# A Minibinder at the Surface of a DnaB-like Domain

The starting design was a helical minibinder of 69 residues, set against a largely helical surface of a DNA helicase DnaB-like N-terminal domain-containing protein from Caballeronia. All structures and binding outcomes described here were computed, and none was measured in an assay.

Target sequence: MKFEDDIRTRAEQRVLACLLRKNIALCHCSWLMPHYFSHDQHGMIFAAIRSLIAQGRVADMETVFWYLDETYPRFHVSGDYLAFLAEDLDVTVVHCGYYAAKLLVPGERP

Starting binder sequence: MSLLERIRRYVAENPDKARKALEAYLAAVRGELDEGDEYVEDFFAGISEGDLSAEEVDFVWSELERLLA

The two are predicted to dock like this:
Amino acid sequence: MKFEDDIRTRAEQRVLACLLRKNIALCHCSWLMPHYFSHDQHGMIFAAIRSLIAQGRVADMETVFWYLDETYPRFHVSGDYLAFLAEDLDVTVVHCGYYAAKLLVPGERP
Amino acid sequence: MSLLERIRRYVAENPDKARKALEAYLAAVRGELDEGDEYVEDFFAGISEGDLSAEEVDFVWSELERLLA
């Protein structure tokens, strides 16, 4: 799965990377919603992460993959892409809120 | 050294970089796309060796904004 390399897409990827590595990163972007993501698949990954955390479960590349496969079988997210997000991007959790701010449309700030 | 003192020292020693970090943050908050991520990353690396809580991150931005207002 490939996406254009633009500022917004990079921010979306970095938010998801932070969350997949440390679920506590959600505290930095608790206001963030799935519909803020410009790519539906990123929104679905975020929704899965949020749902797992709300259930008291760990959200990582493995649990998110199986959650999406079970819940949304028609919109498969690549396991390789989840691994890319979780393992390959160079991110620091403290910046999650900064990355997430880039997803807001002007005037929709919470 | 407290987080506040580290922020003040960073601003005193790196005024141009601190301003660019603040500009990148404010652009993000306003929904304006900006390529200043490296300044934000360098700033946080310069003021802390470890993870900050969400409340500490909020404090950092508030203080930086106040110092450079």

At the middle of the interface, binder residues Ala28 (helix 2), Asp37 and Val40 (helix 3) gathered around the target's Tyr98. Farther along helix 3, Glu41 and Phe44 met the target's His95, with Phe44 also covering Val94. On one flank, the binder loop carrying Leu33, Asp34 and Glu35 lay against target Ile7 and Lys102. On the other, binder Asp51 paired with target Lys22, binder Leu52 rested on Val94, and Ala54 and Val57 of helix 4 met target His28.

Each variant was made from the best design so far, called the template, and compared with it. All mutations were in the binder.

## 1. p.Glu35Asp

Computed against the template, p.Glu35Asp was essentially flat for binding. Glu35, in the loop before helix 3, had leaned on the target's Ile7, whereas the shorter aspartate formed a salt bridge with target Arg10. One contact may have compensated for the other. The mutation was not carried forward.

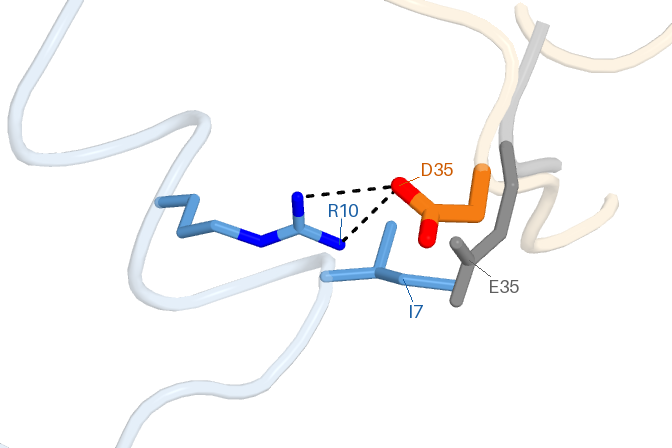
The p.Glu35Asp site, with the old side chain in gray, the new one in orange, and target Ile7 and Arg10 in blue. Dashes in these pictures mark polar contacts in a single prediction; the discussion ignores those that don't recur across predictions.

## 2. p.Val40Ala

The binder was changed by p.Val40Ala, and what followed was a large impairment of predicted binding. Val40 on helix 3 had pressed against the target's Tyr98, and with alanine there the binder could not be placed reliably. The two lost methyl groups probably supplied hydrophobic cover for the aromatic ring. Valine was retained.

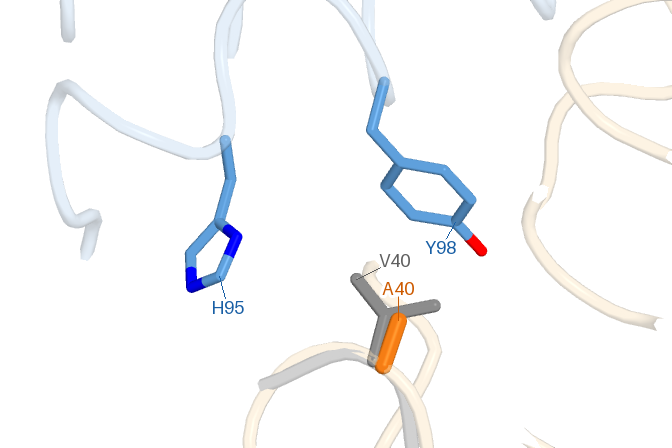
The p.Val40Ala variant laid onto the template's pose, with target His95 and Tyr98.

## 3. p.Leu33Phe

The p.Leu33Phe variant was predicted to bind far less tightly than the template. Leu33 had reached from its loop to the target's Ile7, a pairing of two aliphatic side chains. The variant had no well-defined bound arrangement. Because phenylalanine is also hydrophobic, the result suggested that size or shape mattered here, and leucine stayed.

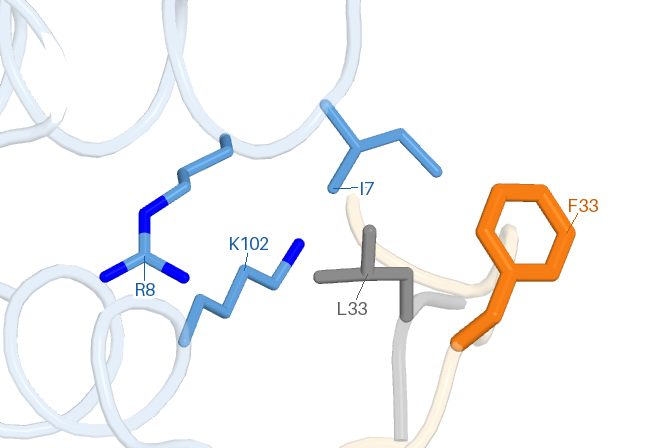
The p.Leu33Phe site beside target Ile7, Arg8 and Lys102.

## 4. p.Leu52Phe

The modelled complex bearing p.Leu52Phe was likely looser than that of the template. Leu52, in the loop before helix 4, had made a nonpolar contact with the target's Val94. The variant's contacts could not be assigned with confidence, but a rigid ring may have fitted poorly where a branched chain had sat. The template was unchanged.

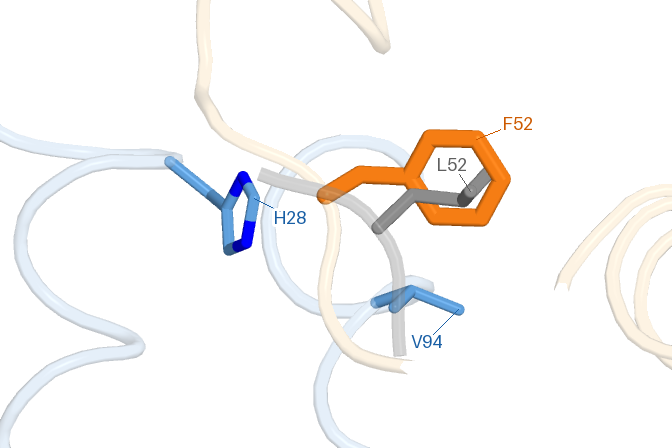
The p.Leu52Phe site with target His28 and Val94.

## 5. p.Ala24Tyr

When the binder carried p.Ala24Tyr, it was expected to bind much less strongly. Ala24 on helix 2 had only grazed the target's Tyr98, and the tyrosine variant yielded no trustworthy model of the complex. The light contact may have marked a space too narrow for a second aromatic ring. Alanine was kept.

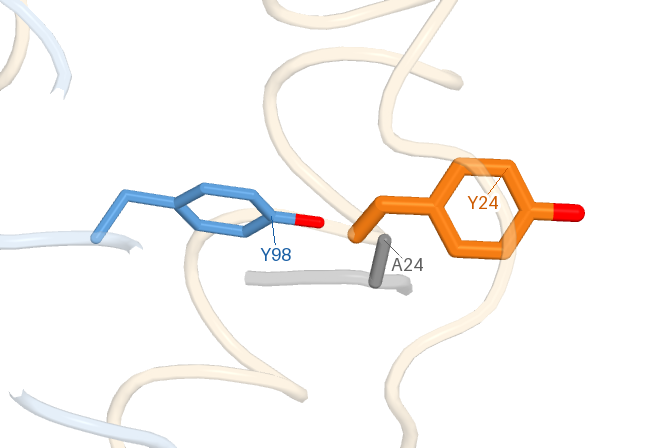
The p.Ala24Tyr site next to target Tyr98.

## 6. p.Leu33Asp

Relative to the template, p.Leu33Asp was computed to be strongly negative for binding. It put a short, charged side chain where the loop leucine had met the target's Ile7, and the binder's position became uncertain. A carboxylate is costly to remove from water and would probably gain little from an isoleucine partner. The mutation was set aside.

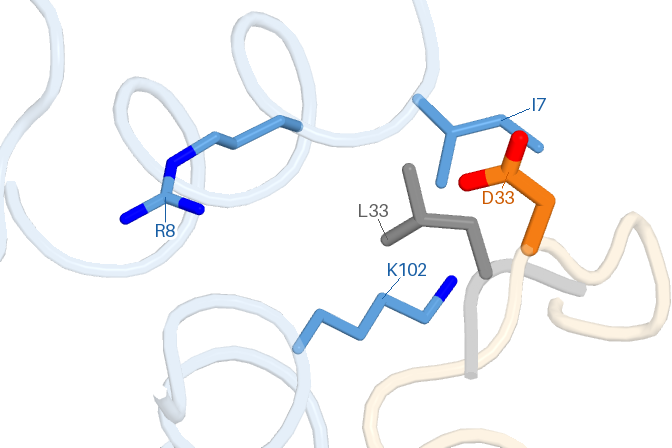
The p.Leu33Asp site with target Ile7, Arg8 and Lys102.

## 7. p.Ala54Gly

The mutation p.Ala54Gly was introduced, and predicted binding was impaired. Ala54 on helix 4 had nestled against the target's Cys27 and His28, while the glycine variant had no dependable placement. Glycine removes the methyl group and also tends to destabilize helices, so either effect could have contributed. Alanine remained.

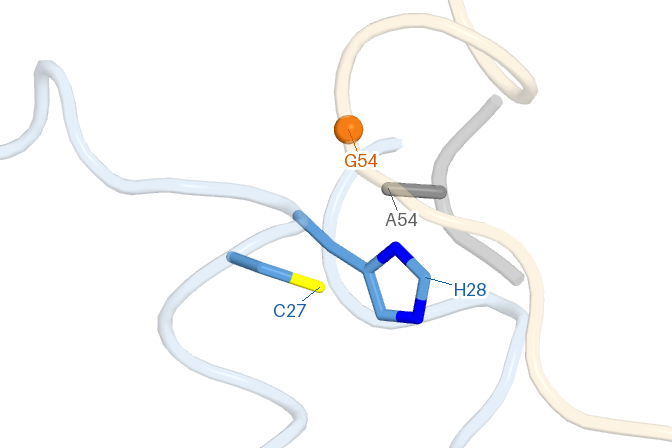
The p.Ala54Gly site facing target Cys27 and His28.

## 8. p.Leu33Gly

The p.Leu33Gly variant was modelled as binding far less tightly than the template. No side chain remained at this loop position to meet the target's Ile7, and the bound geometry was unresolved. Together with the phenylalanine and aspartate results, this pointed to a need for a nonpolar side chain of about leucine's shape. Leucine was again retained.

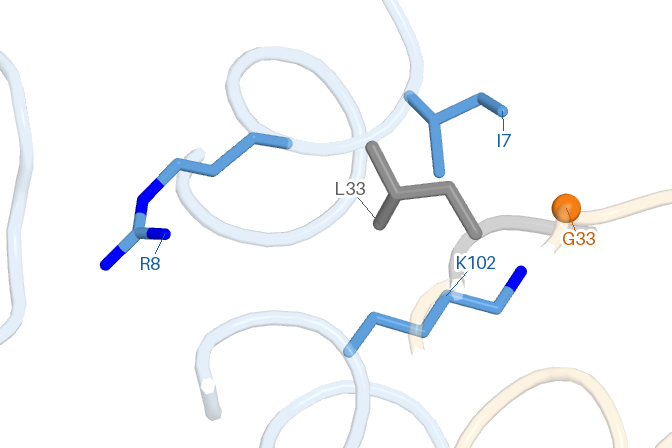
The p.Leu33Gly site near target Ile7, Arg8 and Lys102.

## 9. p.Glu41Val

The complex formed with the binder bearing p.Glu41Val was predicted to be far tighter than with the template. Glu41 on helix 3 had lain against the target's His95 and hydrogen-bonded to its Tyr99. Valine kept the His95 contact and gave up the hydrogen bond, so these contacts alone did not explain the gain. Possibly a compact nonpolar group covered the histidine without the cost of partly burying a charge. This variant became the template.

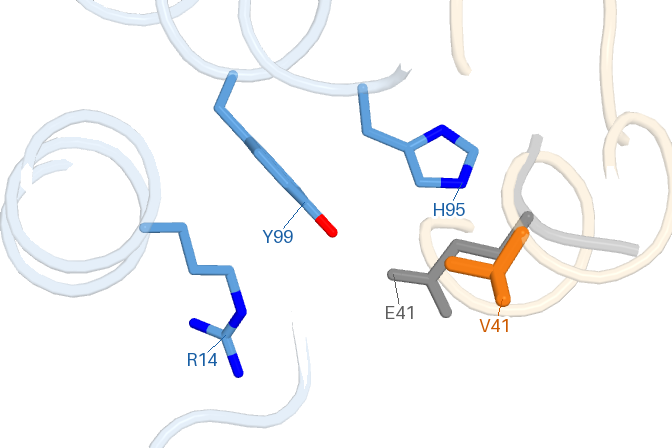
The p.Glu41Val site with target Arg14, His95 and Tyr99.

## 10. p.Ala24Gly

With p.Ala24Gly added to the new template, the binder was expected to hold the target much less strongly. Ala24 had still made only glancing contact with target Tyr98, which seemed too little to account for the loss, and the variant could not be positioned with confidence. Alanine may have helped to keep helix 2 in shape. It was retained.

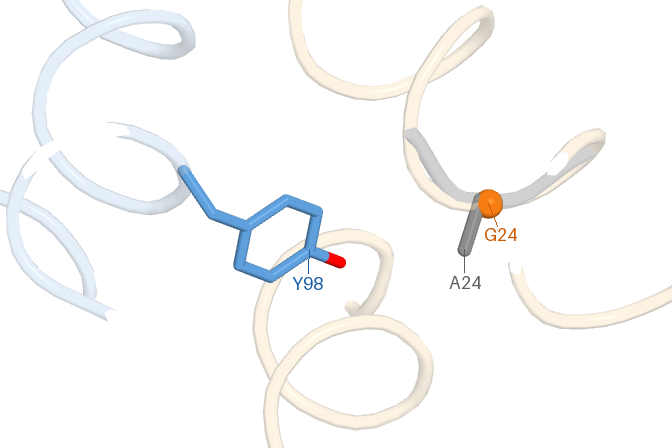
The p.Ala24Gly variant superposed on the template's pose, beside target Tyr98.

## 11. p.Leu52Tyr

Computed against the template, p.Leu52Tyr was strongly negative for binding. In this template Leu52 both rested on target Val94 and made a backbone hydrogen bond to target His28. The variant gave no reliable bound structure. Tyrosine offers the same backbone groups, so its bulky ring was the likelier cause, consistent with the earlier phenylalanine result. Leucine stayed.

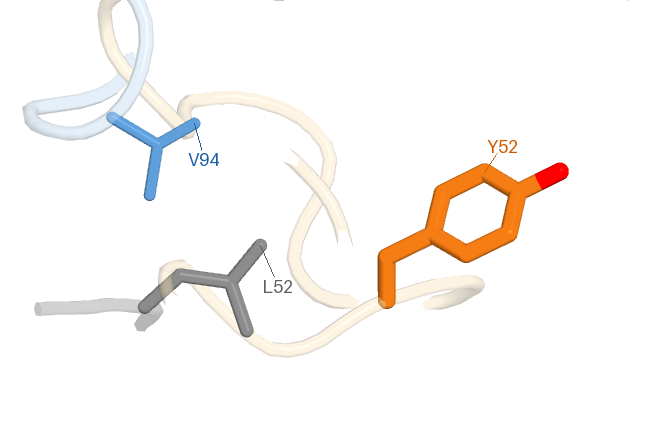
The p.Leu52Tyr variant laid onto the template's pose, with target Val94.

## 12. p.Asp37Met

The binder was changed by p.Asp37Met, and a severe impairment of modelled binding followed. Asp37 on helix 3 had sat against the target's Tyr98, hydrogen-bonded to it, and formed a salt bridge with target Lys102. How the variant would sit was unclear. Methionine offers nonpolar surface but no charge and little hydrogen bonding, which suggested that the polar interactions mattered. Aspartate was kept.

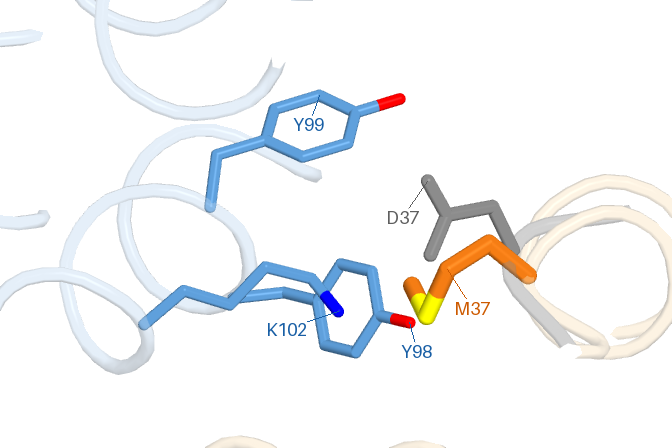
The p.Asp37Met variant superposed on the template's pose, with target Tyr98, Tyr99 and Lys102.

## 13. p.Phe44Ser

The p.Phe44Ser variant was predicted to bind far less tightly than the template. The ring of Phe44 on helix 3 had spanned the target's Val94 and His95, both of which serine scarcely reached. Elsewhere, binder Leu33 gained a contact with target Lys102, while binder Ala54 lost its contact with target His28. Removing the ring apparently uncovered a central patch and let the binder shift. The mutation was not adopted.

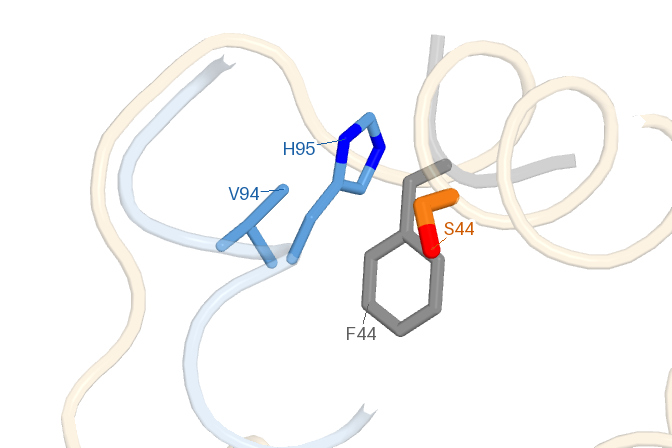
The p.Phe44Ser site over target Val94 and His95.

## 14. p.Asp37Arg

The computed complex bearing p.Asp37Arg was likely far looser than that of the template. The carboxylate that had engaged target Tyr98 and Lys102 gave way to a long, positive side chain, and no credible binding mode emerged. Repulsion from the lysine may have contributed, but neutral methionine had also fared badly, so loss of the aspartate's interactions was the simpler inference. The template stood.

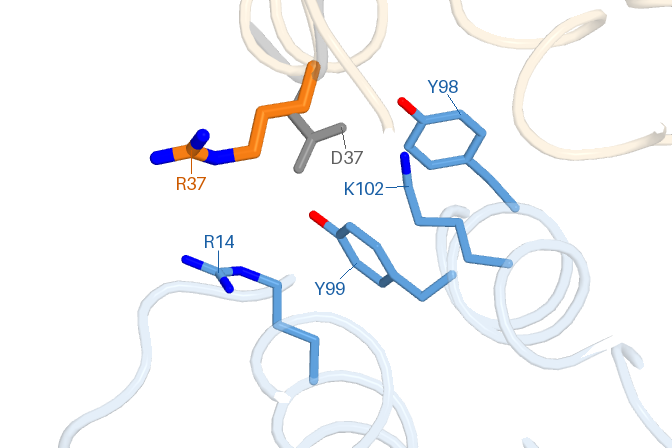
The p.Asp37Arg variant laid onto the template's pose, with target Arg14, Tyr98, Tyr99 and Lys102.

## 15. p.Ala24Lys

When the binder carried p.Ala24Lys, it was expected to bind much less strongly. A long, charged chain replaced the methyl group at the edge of target Tyr98, and the complex could not be modelled with confidence. With tyrosine, glycine and lysine all disfavored, this position appeared to need a residue that was both small and supportive of a helix. Alanine remained.

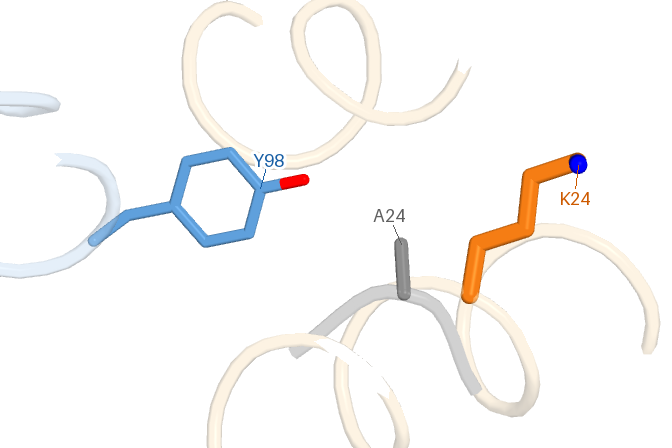
The p.Ala24Lys variant superposed on the template's pose, next to target Tyr98.

## 16. p.Ser53Asn

Relative to the template, p.Ser53Asn was computed to be about neutral for binding. Ser53, in the loop before helix 4, had just brushed the target's His28, and asparagine did the same. Exchanging one small polar group for another at the rim probably altered little. The mutation was not carried forward.

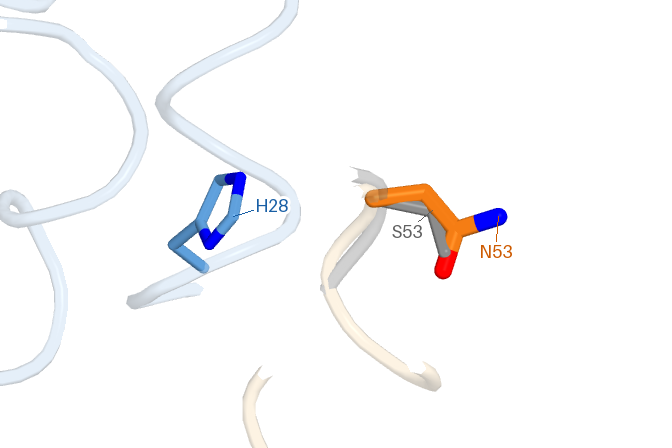
The p.Ser53Asn site beside target His28.

## 17. p.Asp34Glu

The binder was changed by p.Asp34Glu, and what followed was an enhancement of predicted binding. In the template, loop residue Asp34 had made only faint contact with target Ile7 and Lys102. Glu34 formed a backbone hydrogen bond to Lys102, as Asp34 had in the starting design, and binder Leu33 also settled against that lysine. Since the charge was unchanged and the bond involved the backbone, the longer side chain may have acted by adjusting the loop. The mutation was kept.

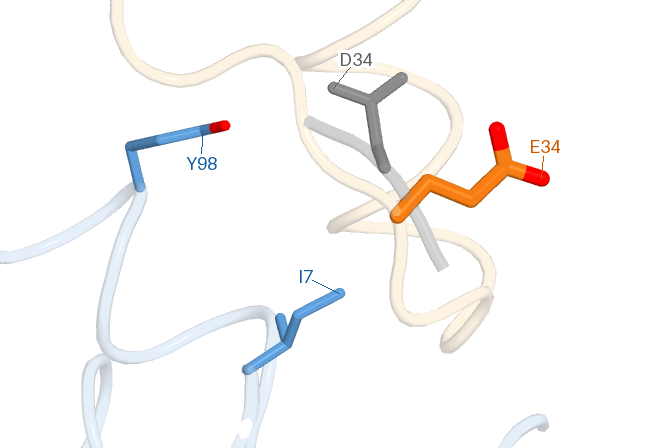
The p.Asp34Glu site with target Ile7 and Tyr98.

## The resulting design and the target's preferences

The best design combined p.Glu41Val with p.Asp34Glu. It was predicted to bind far better than the starting design, and its interface was modelled with confidence.

Final binder sequence: MSLLERIRRYVAENPDKARKALEAYLAAVRGELEEGDEYVVDFFAGISEGDLSAEEVDFVWSELERLLA

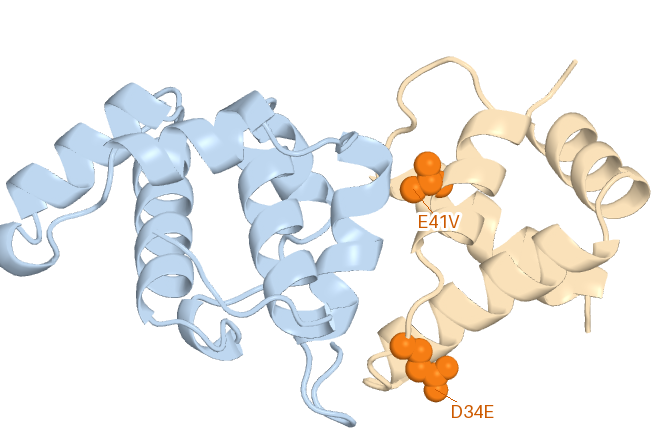
The whole final complex, with the target in pale blue, the binder in pale orange, and the mutated side chains Glu34 and Val41 as orange spheres.

The predictions favored a binder whose helix 3 fitted closely over the target's Val94, His95 and Tyr98. This called for compact nonpolar side chains at binder positions 40 and 41, a large hydrophobic ring at 44, and aspartate at 37 to link target Tyr98 and Lys102. Alanine was preferred at binder position 24, despite its slight contact, and over glycine at 54.

On the flanks, the predictions favored leucine at binder positions 33 and 52, facing target Ile7 and Val94 respectively, and glutamate over aspartate at 34. Binder positions 35 and 53 each tolerated a conservative exchange. The final model also paired binder Glu35 with target Arg10 and binder Asp51 with target Lys22, although no variant tested whether those charges were needed.

The changes to avoid, by these predictions, were aromatic rings in place of the loop leucines, bulk at position 24, glycine at 24, 33 or 54, an acidic group at 33 or 41, smaller side chains at 40 or 44, and loss of the carboxylate at 37.